The target was an anti-sigma factor antagonist from Actinomycetes: MIFRVLSGTSPARPGEVPVVQVTGELDFHNAARLREALVAIHVDSGKGLVLDLSELTYCDSTGITVLIGVHQRAEAAGGRLVLAAMNTELSRTFAMIGLDQIFSTEPSVEGAVERLESAG

The starting binder was an antibody Fv, numbered sequentially along each chain: VH: QVQLQQPGAELVKPGASVKMSCKASGYTEDIVRYTWVKQRPGQGLEWIGDILSLIGLTNYNEKFKSKATLTVDTSSSTAYMQLRSLTSEDSAVYYCARLELRFGKFLKIMAYWGQGTSVTVSS VL: DIVLTQSPVSLAVSLGQRATISCRASESIDPDLGGQFYWYQQKPGQAPKLLIYRTSNLQSGIPARFSGSGSRTDFTLTIHPVEADDVATYYCQQKGGRAKTFGGGTKLEIK

Folding the sequences together gives this model.
Amino acid sequence: MIFRVLSGTSPARPGEVPVVQVTGELDFHNAARLREALVAIHVDSGKGLVLDLSELTYCDSTGITVLIGVHQRAEAAGGRLVLAAMNTELSRTFAMIGLDQIFSTEPSVEGAVERLESAG
Amino acid sequence: QVQLQQPGAELVKPGASVKMSCKASGYTEDIVRYTWVKQRPGQGLEWIGDILSLIGLTNYNEKFKSKATLTVDTSSSTAYMQLRSLTSEDSAVYYCARLELRFGKFLKIMAYWGQGTSVTVSS
Amino acid sequence: DIVLTQSPVSLAVSLGQRATISCRASESIDPDLGGQFYWYQQKPGQAPKLLIYRTSNLQSGIPARFSGSGSRTDFTLTIHPVEADDVATYYCQQKGGRAKTFGGGTKLEIK
């Protein structure tokens, strides 16, 4: 699976919650690319961020470490990271290790955006 | 293979505090959750709380929230539990467990247990 | 907190026979909400050992004569055939909300 990071809409409009789609396998080979892409989207602006994981098929510990770092940066900026549309197996794996205690999750991208917009 | 070392015994006085360690050896760079469990003599298992290694996020059993403090030192791969205001009801064996993600063809979770620290609170 | 009630409290089984241990949860354990269910074995003087994770998945290194099943509020550990090495206390555990809880344990002895 080819790893890709795609913005949900190009470009994010002022006042809109950014949405970034992650496709394929997030692992040690490409985790740094995700980190760099998310910095470029201004997660630090305090608006929060939705990661669309509907096309994410695999995630290793390096990928999870990047997600934790993004979460911490969003929180420090007064925003929040929401993980949207994880497949059932990935969601169960996150729950087994306790990552559901760290990340806000929503079953859909639309719900995740709504959650962040309503928090204002 | 990960091994967890806990001190075998701690003898403490009522009202004091004790801080016990759970040191992981072997390959240790993954995302991990340390869990602490109490077992009084002849009794079942009781969950105290857990801590995620990278950010120190804790989750406590409400019963132990004022009794226990969990910390982790990721540079030494060591988890700690401090028990305070000790009474005879705190005399028990305290186990640490470590849950790790293992990656391969399928994502797996691995569970490792320490041998326990026997805490005796005596006047 | 979700209370887990194990039955029986103790069980004596002849070698080669089937042992069945039940665990009932006071609230449904829903995997879609992050709920998880585990079984542990503990021999005297030893730490607990994970046997089964996510209800029915056998942990690496555990013999196939152990199996788990169940859903929602009713969960079962089955040992067949029972061997002398299986003398232990067995505990169920759930992760259903924020609090994790254990069942009270079931002692297995050879008859």
């Amino acid at each position: 699976m080819i790893f890709r990071v795609l913005s949900g809409t190009s470009p994010a409009r002022p006042g809109e919650v950014p949405v970034v789609q992650v496709t394929g396998e997030l692992d040690f080979h490409n985790a740094a690319r995700l980190r760099e892409a998310l910095v470029a989207i201004h997660v630090d602006s305090g608006k929060g961020l939705v990661l669309d994981l509907s096309e994410l098929t695999y995630c290793d510990s390096t990928g999870i470490t990047v997600l934790i770092g993004v979460h911490q940066r969003a929180e420090a900026a007064g925003g929040r990271l929401v993980l949207a549309a994880m497949n059932t197996e990935l969601s169960r794996t996150f729950a087994m290790i306790g990552l559901d205690q760290i990340f806000s999750t929503e079953p859909s991208v639309e719900g995740a955006v709504e959650r962040l917009e309503s928090a204002g | 293979q990960v091994q967890l070392q806990q001190p075998g015994a701690e003898l403490v006085k009522p009202g004091a505090s004790v801080k016990m360690s759970c040191k992981a050896s072997g390959y240790t760079e993954d995302i991990v959750r340390y869990t602490w469990v109490k077992q009084r003599p002849g009794q079942g298992l009781e969950w105290i709380g857990d801590i995620l290694s990278l950010i120190g996020l804790t989750n406590y059993n409400e019963k132990f929230k004022s009794k226990a403090t969990l910390t982790v030192d990721t540079s030494s791969s060591t988890a700690y539990m401090q028990l305070r205001s000790l009474t005879s009801e705190d005399s028990a064996v305290y186990y640490c467990a470590r849950l790790e993600l293992r990656f391969g063809k399928f994502l797996k979770i691995m569970a490792y247990w320490g041998q326990g620290t026997s805490v005796t609170v005596s006047s | 907190d979700i209370v887990l009630t194990q039955s029986p409290v103790s069980l004596a089984v002849s070698l080669g026979q089937r042992a069945t241990i039940s665990c009932r949860a006071s609230e449904s354990i829903d995997p879609d909400l992050g709920g998880q269910f585990y079984w542990y074995q503990q021999k005297p003087g030893q730490a607990p050992k994970l046997l089964i994770y996510r209800t029915s998945n056998l942990q690496s290194g555990i013999p196939a004569r152990f199996s788990g099943s169940g859903s929602r509020t009713d969960f079962t550990l089955t040992i067949h055939p029972v061997e002398a090495d299986d003398v232990a206390t067995y505990y169920c555990q759930q992760k259903g909300g924020r609090a994790k809880t254990f069942g009270g344990g079931t002692k297995l002895e050879i008859k």

All structures and binding effects described here are computed estimates, and only experiments could confirm them.

## Round 1: Three positions across both chains

The variant with heavy-chain N59L and I109G and light-chain R54F was predicted to lose affinity. Heavy-chain N59 had grazed target Q101, while I109 had rested against target M96 and I97. Light-chain R54 had lain against M96 and formed a salt bridge with target E89. Glycine removes a hydrophobic side chain and phenylalanine removes a charge, so either could have hurt. The variant could not be placed reliably on the target, and the starting design was kept.

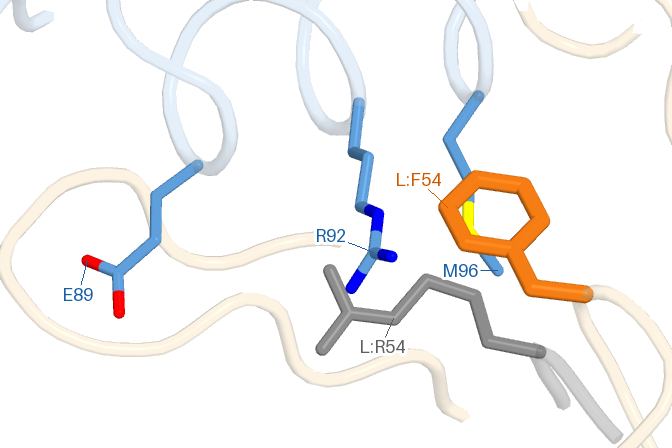
Light-chain R54F with target E89, R92 and M96, with the old side chain gray, the new one orange and the target blue, as in all close-ups. Here and below, any dashes link polar atoms that lie close in one sampled model; the description keeps to bonds found in a majority of the models.

## Round 2: A glycine in CDR-H3

With heavy-chain G104M, predicted binding came out weaker than for the best design so far. G104 had only brushed target Y58, and the methionine variant had no dependable binding geometry. Glycine needs little room and permits unusual backbone angles, either of which may have mattered beside heavy-chain F103, which covered target Y58 through S61. The swap was dropped.

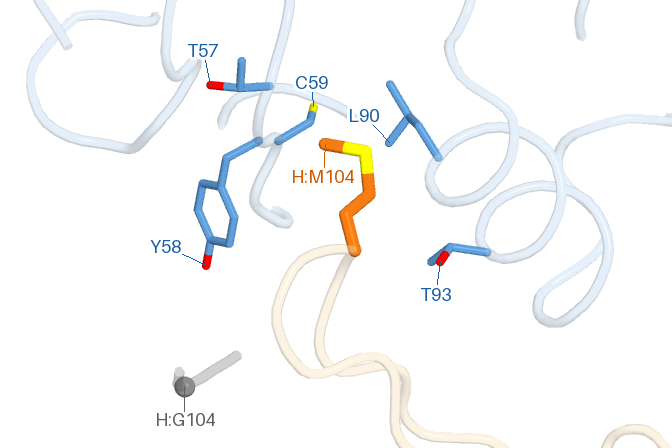
Heavy-chain G104M laid onto the earlier design's pose, with target T57, Y58, C59, L90 and T93.

## Round 3: Two lysines

Introduced together, heavy-chain L54K and E100K impaired modelled binding. L54, in CDR-H2, had leaned on target I68, and E100, in CDR-H3, had skimmed target I97. The new contacts were too uncertain to read. A charged side chain plausibly suited I68 poorly, but the charge reversal at heavy-chain position 100 could also have been responsible. Neither swap was kept.

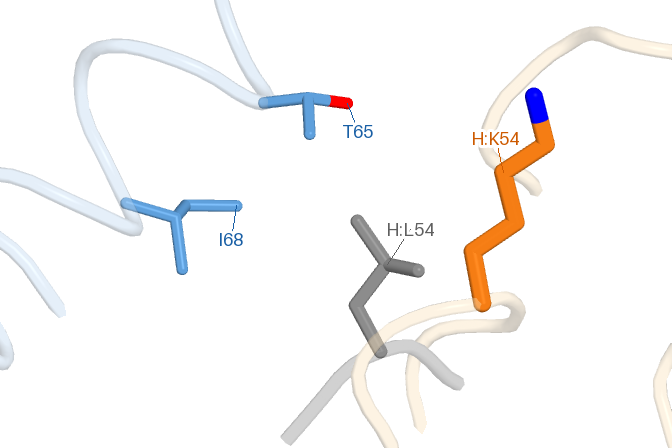
Heavy-chain L54K with target T65 and I68.

## Round 4: CDR-H1 and CDR-H2

Put simply, heavy-chain R33K and L54T were predicted to make the binder stick less tightly. R33 had donated a hydrogen bond to the backbone of target M96 and lain against I97. Lysine keeps the charge but lacks arginine's flat, branched hydrogen-bonding group, while threonine offers target I68 less hydrophobic surface than leucine. Without a reliable model of the complex, both explanations remained tentative. The pair was discarded.

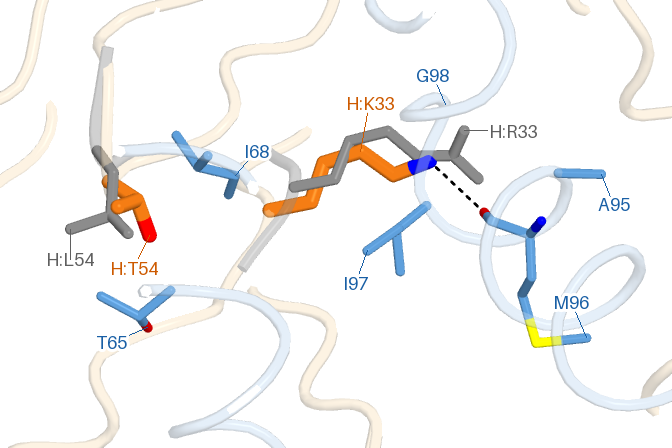
Heavy-chain R33K and L54T with target T65, I68, A95, M96, I97 and G98.

## Round 5: Three contacting residues

The variant carrying heavy-chain I31S and L107V and light-chain Q36P suffered a large loss of predicted affinity. Heavy-chain I31 had met target I64, and L107 had met target T93. Light-chain Q36 had touched target M96 and hydrogen-bonded to the backbone of R92. Shrinking the hydrophobic side chains and removing the glutamine amide probably weakened several sites at once, although no trustworthy pose emerged to confirm this. The starting design stayed in place.

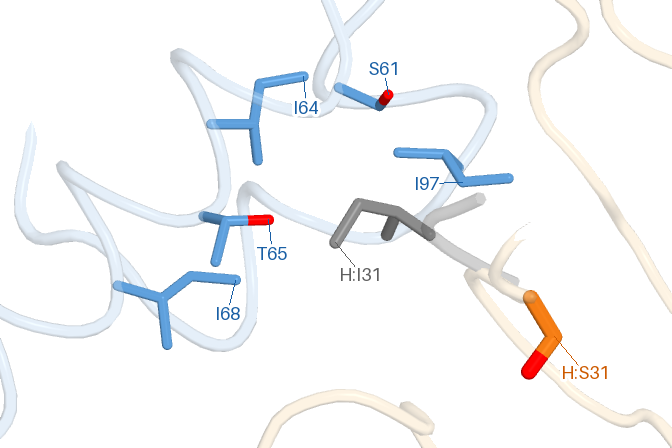
Heavy-chain I31S laid onto the earlier design's pose, with target S61, I64, T65, I68 and I97.

## Round 6: A leucine in CDR-L1

With light-chain L33P, computed binding came out stronger than for the best design so far. The leucine had made no lasting contact, whereas the proline lightly touched target S91, R92 and A95. Next door, light-chain D32 gained a salt bridge with R92, while light-chain R54 lost its bridge with E89. Proline restricts the backbone, so it may have held the loop in a shape that presented D32 to the target. This variant became the best design so far.

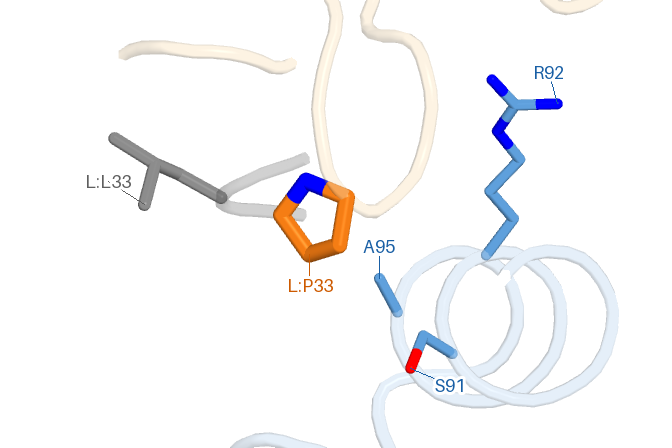
Light-chain L33P with target S91, R92 and A95.

## Round 7: CDR-H3 and CDR-L1

Swapped into the best design so far, heavy-chain F106G and light-chain P33I impaired predicted binding. F106 had lacked a consistent contact, and its replacement just reached target E89. The isoleucine gave up the proline's light contacts. Light-chain D32 also lost its bridge to R92, and heavy-chain L57 left target Q101.

There were gains too: heavy-chain F103 met target Y58, and light-chain K95 formed a hydrogen bond to the A95 backbone and a salt bridge with target D100. These evidently did not compensate. The result fitted a shaping role for proline, though F106G may have contributed, and both swaps were dropped.

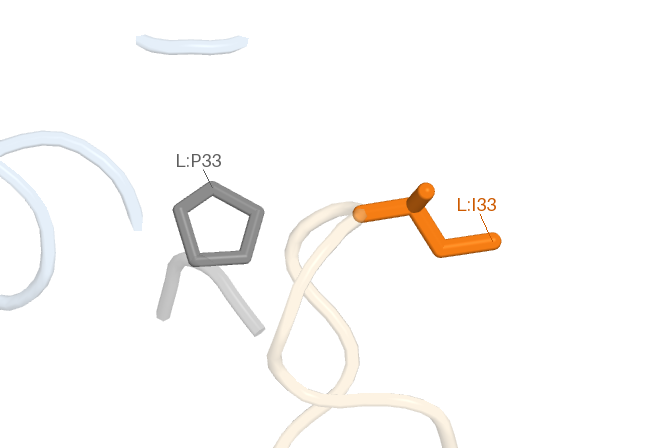
Light-chain P33I, with the old binder laid onto the new pose and no target residue close enough to draw.

## Round 8: A lysine in CDR-H3

Heavy-chain K105R left the binder predicted to stick about as tightly as before. The lysine had only grazed target Y58, and the arginine found no regular partner. Exchanging one long, positive side chain for another at the edge of the site apparently mattered little. K105 was retained.

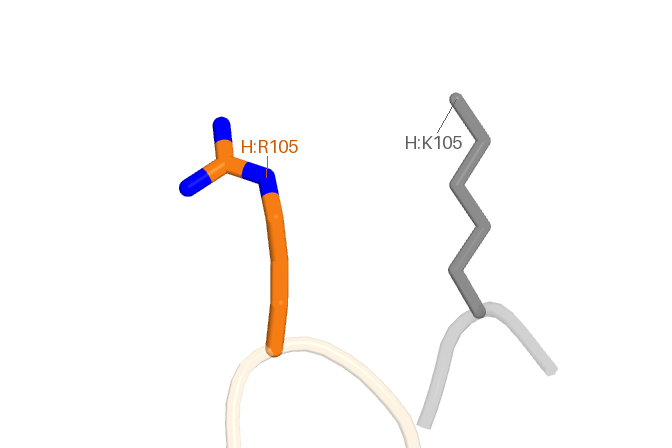
Heavy-chain K105R, with the old binder laid onto the new pose and no target residue close enough to draw.

## Round 9: Two ring-bearing side chains

The heavy-chain V32H and L101F variant gained predicted affinity. V32 had skimmed target I97, while the histidine made no persistent contact. L101 had touched target T93, M96 and I97, but the phenylalanine settled against I97 alone. Elsewhere in the heavy chain, L54 gained contact with I68, F103 with I97 and L107 with M96. The benefit may therefore have come from better seating of the surrounding hydrophobic residues. Neither swap was tested alone, and both were carried forward.

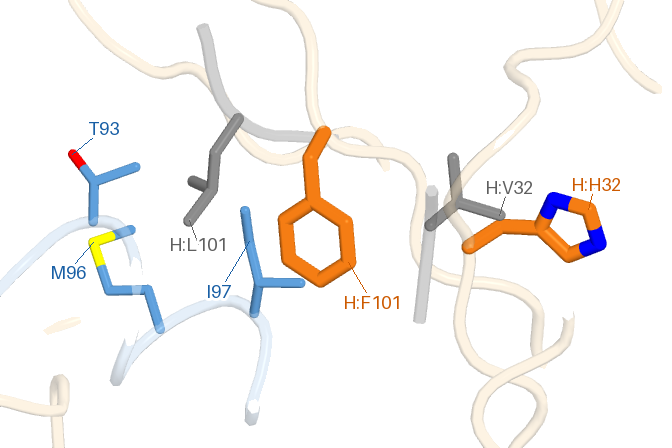
Heavy-chain L101F and V32H with target T93, M96 and I97.

## Round 10: Three heavy-chain positions

With heavy-chain N59T, F101P and F103L, modelled binding came out far weaker than for the best design so far. N59 had by then been hydrogen-bonded to target Q101. F101 had covered I97, and F103 had spanned target C59, D60, S61, I64 and I97. The variant's placement was unreliable. Losing both aromatic rings probably stripped away much of the packing, although the shorter threonine or the proline's backbone constraint could also have hurt. All three swaps were discarded.

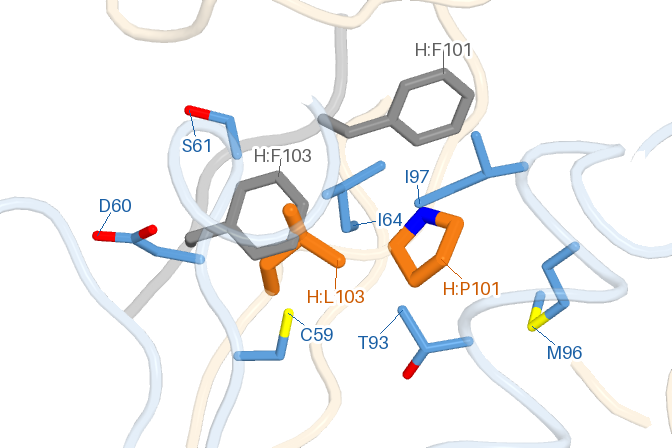
Heavy-chain F103L and F101P with target C59, D60, S61, I64, T93, M96 and I97.

## Round 11: Heavy-chain position 104

Swapped into the best design so far, heavy-chain G104K impaired computed binding. Lysine brushed target Y58 just as glycine had, so the contacts did not explain the loss. Since uncharged methionine had also fared worse here, size or backbone freedom seemed a likelier cause than charge. Glycine stayed.

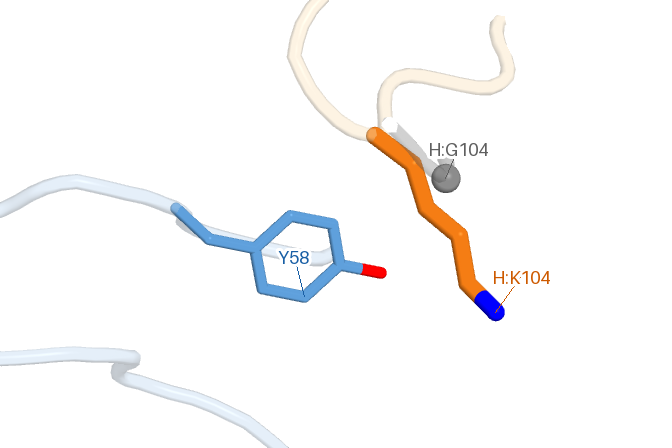
Heavy-chain G104K with target Y58, with the old binder laid onto the new pose.

## Round 12: An isoleucine in CDR-H3

Heavy-chain I109V was expected to leave the binder's grip about the same. Isoleucine had sat against target M96, which the shorter valine only just reached. Meanwhile, heavy-chain L57 gained contact with target I102, and light-chain P33 with target S91. These gains may have offset the trimming of the side chain. I109 was retained.

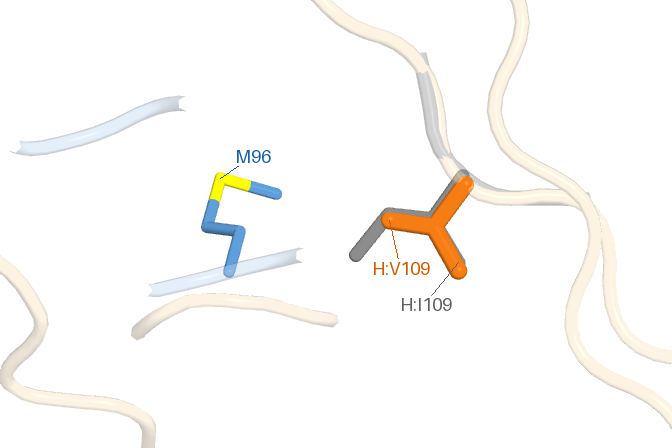
Heavy-chain I109V with target M96.

## Round 13: A glycine in each chain

The variant with heavy-chain G104L and light-chain G34F lost a great deal of predicted affinity. The leucine merely grazed target Y58, as glycine had. Light-chain G34 had lain lightly against target A95 and M96, whereas the phenylalanine met target D100, a charged and unpromising partner for a nonpolar ring. Heavy-chain F103 lost contact with C59, and light-chain P33 with A95. The added bulk may have disturbed both loops, and neither swap was kept.

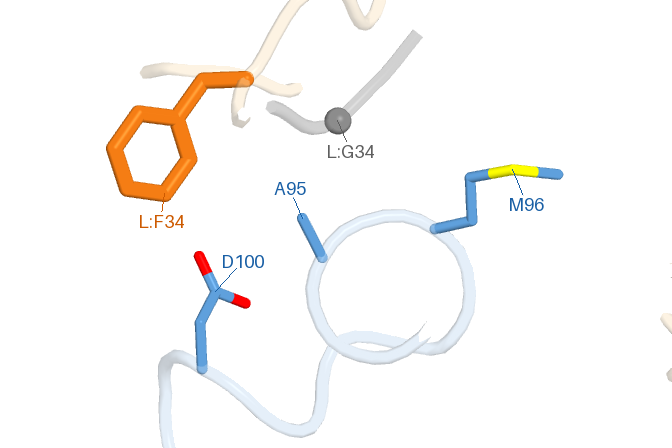
Light-chain G34F with target A95, M96 and D100.

## Round 14: CDR-H2, CDR-H3 and CDR-L3

With heavy-chain L54I and M110E and light-chain R98P, predicted binding came out stronger than for the best design so far. Isoleucine preserved leucine's hydrophobic contact with target I68. The other two positions had no stable target contact before or after, and heavy-chain I31 lost its contact with I64. The contacts thus offered no clear explanation, and no single swap could be credited. All three were carried forward.

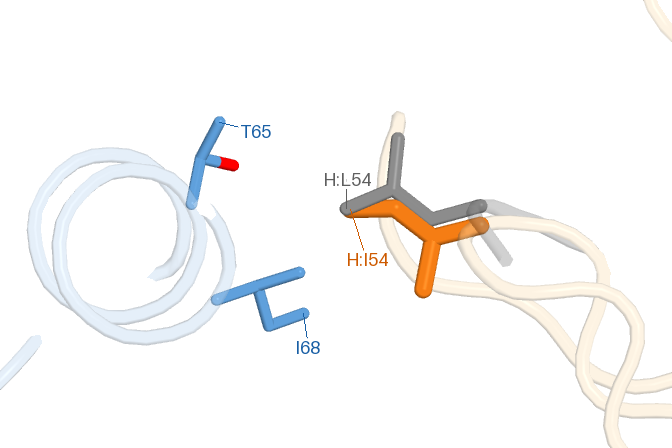
Heavy-chain L54I with target T65 and I68.

## The resulting design

The round 14 design was the best overall, with a confidently modelled interface and far stronger predicted binding than the start. It carried heavy-chain V32H, L54I, L101F and M110E, and light-chain L33P and R98P.

Its sequence was: VH: QVQLQQPGAELVKPGASVKMSCKASGYTEDIHRYTWVKQRPGQGLEWIGDILSIIGLTNYNEKFKSKATLTVDTSSSTAYMQLRSLTSEDSAVYYCARLEFRFGKFLKIEAYWGQGTSVTVSS VL: DIVLTQSPVSLAVSLGQRATISCRASESIDPDPGGQFYWYQQKPGQAPKLLIYRTSNLQSGIPARFSGSGSRTDFTLTIHPVEADDVATYYCQQKGGPAKTFGGGTKLEIK

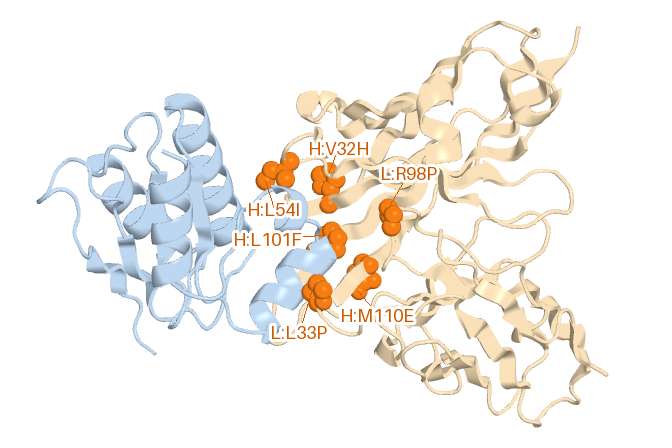
The whole final complex, with the target pale blue, the binder pale orange and the side chains that differ from the start as orange spheres.

The predictions favored hydrophobic coverage of target M96 and I97, supplied by heavy-chain F101, L107 and I109, with valine tolerated at 109. Heavy-chain F103 and I31 extended that coverage from I97 toward S61, and the F103 ring also reached D60 and I64. Branched aliphatic side chains suited the neighboring sites, with heavy-chain I54 against target I68, I55 against I102 and L57 against Q101.

Polar contacts completed the modelled interface. Heavy-chain R33 hydrogen-bonded to the target I97 backbone, and N59 to Q101. Acidic light-chain D32 paired with target R92, helped perhaps by the adjacent proline. Light-chain R54 lay against M96 but also close to the like charge of R92, a possible remaining liability.

The predictions argued most directly against replacing heavy-chain G104 with a long side chain. More tentatively, because those swaps came in groups, they disfavored polar residues at heavy-chain positions 31 and 54, loss of the CDR-H3 rings at 101 and 103, bulk at light-chain 34 and loss of light-chain P33.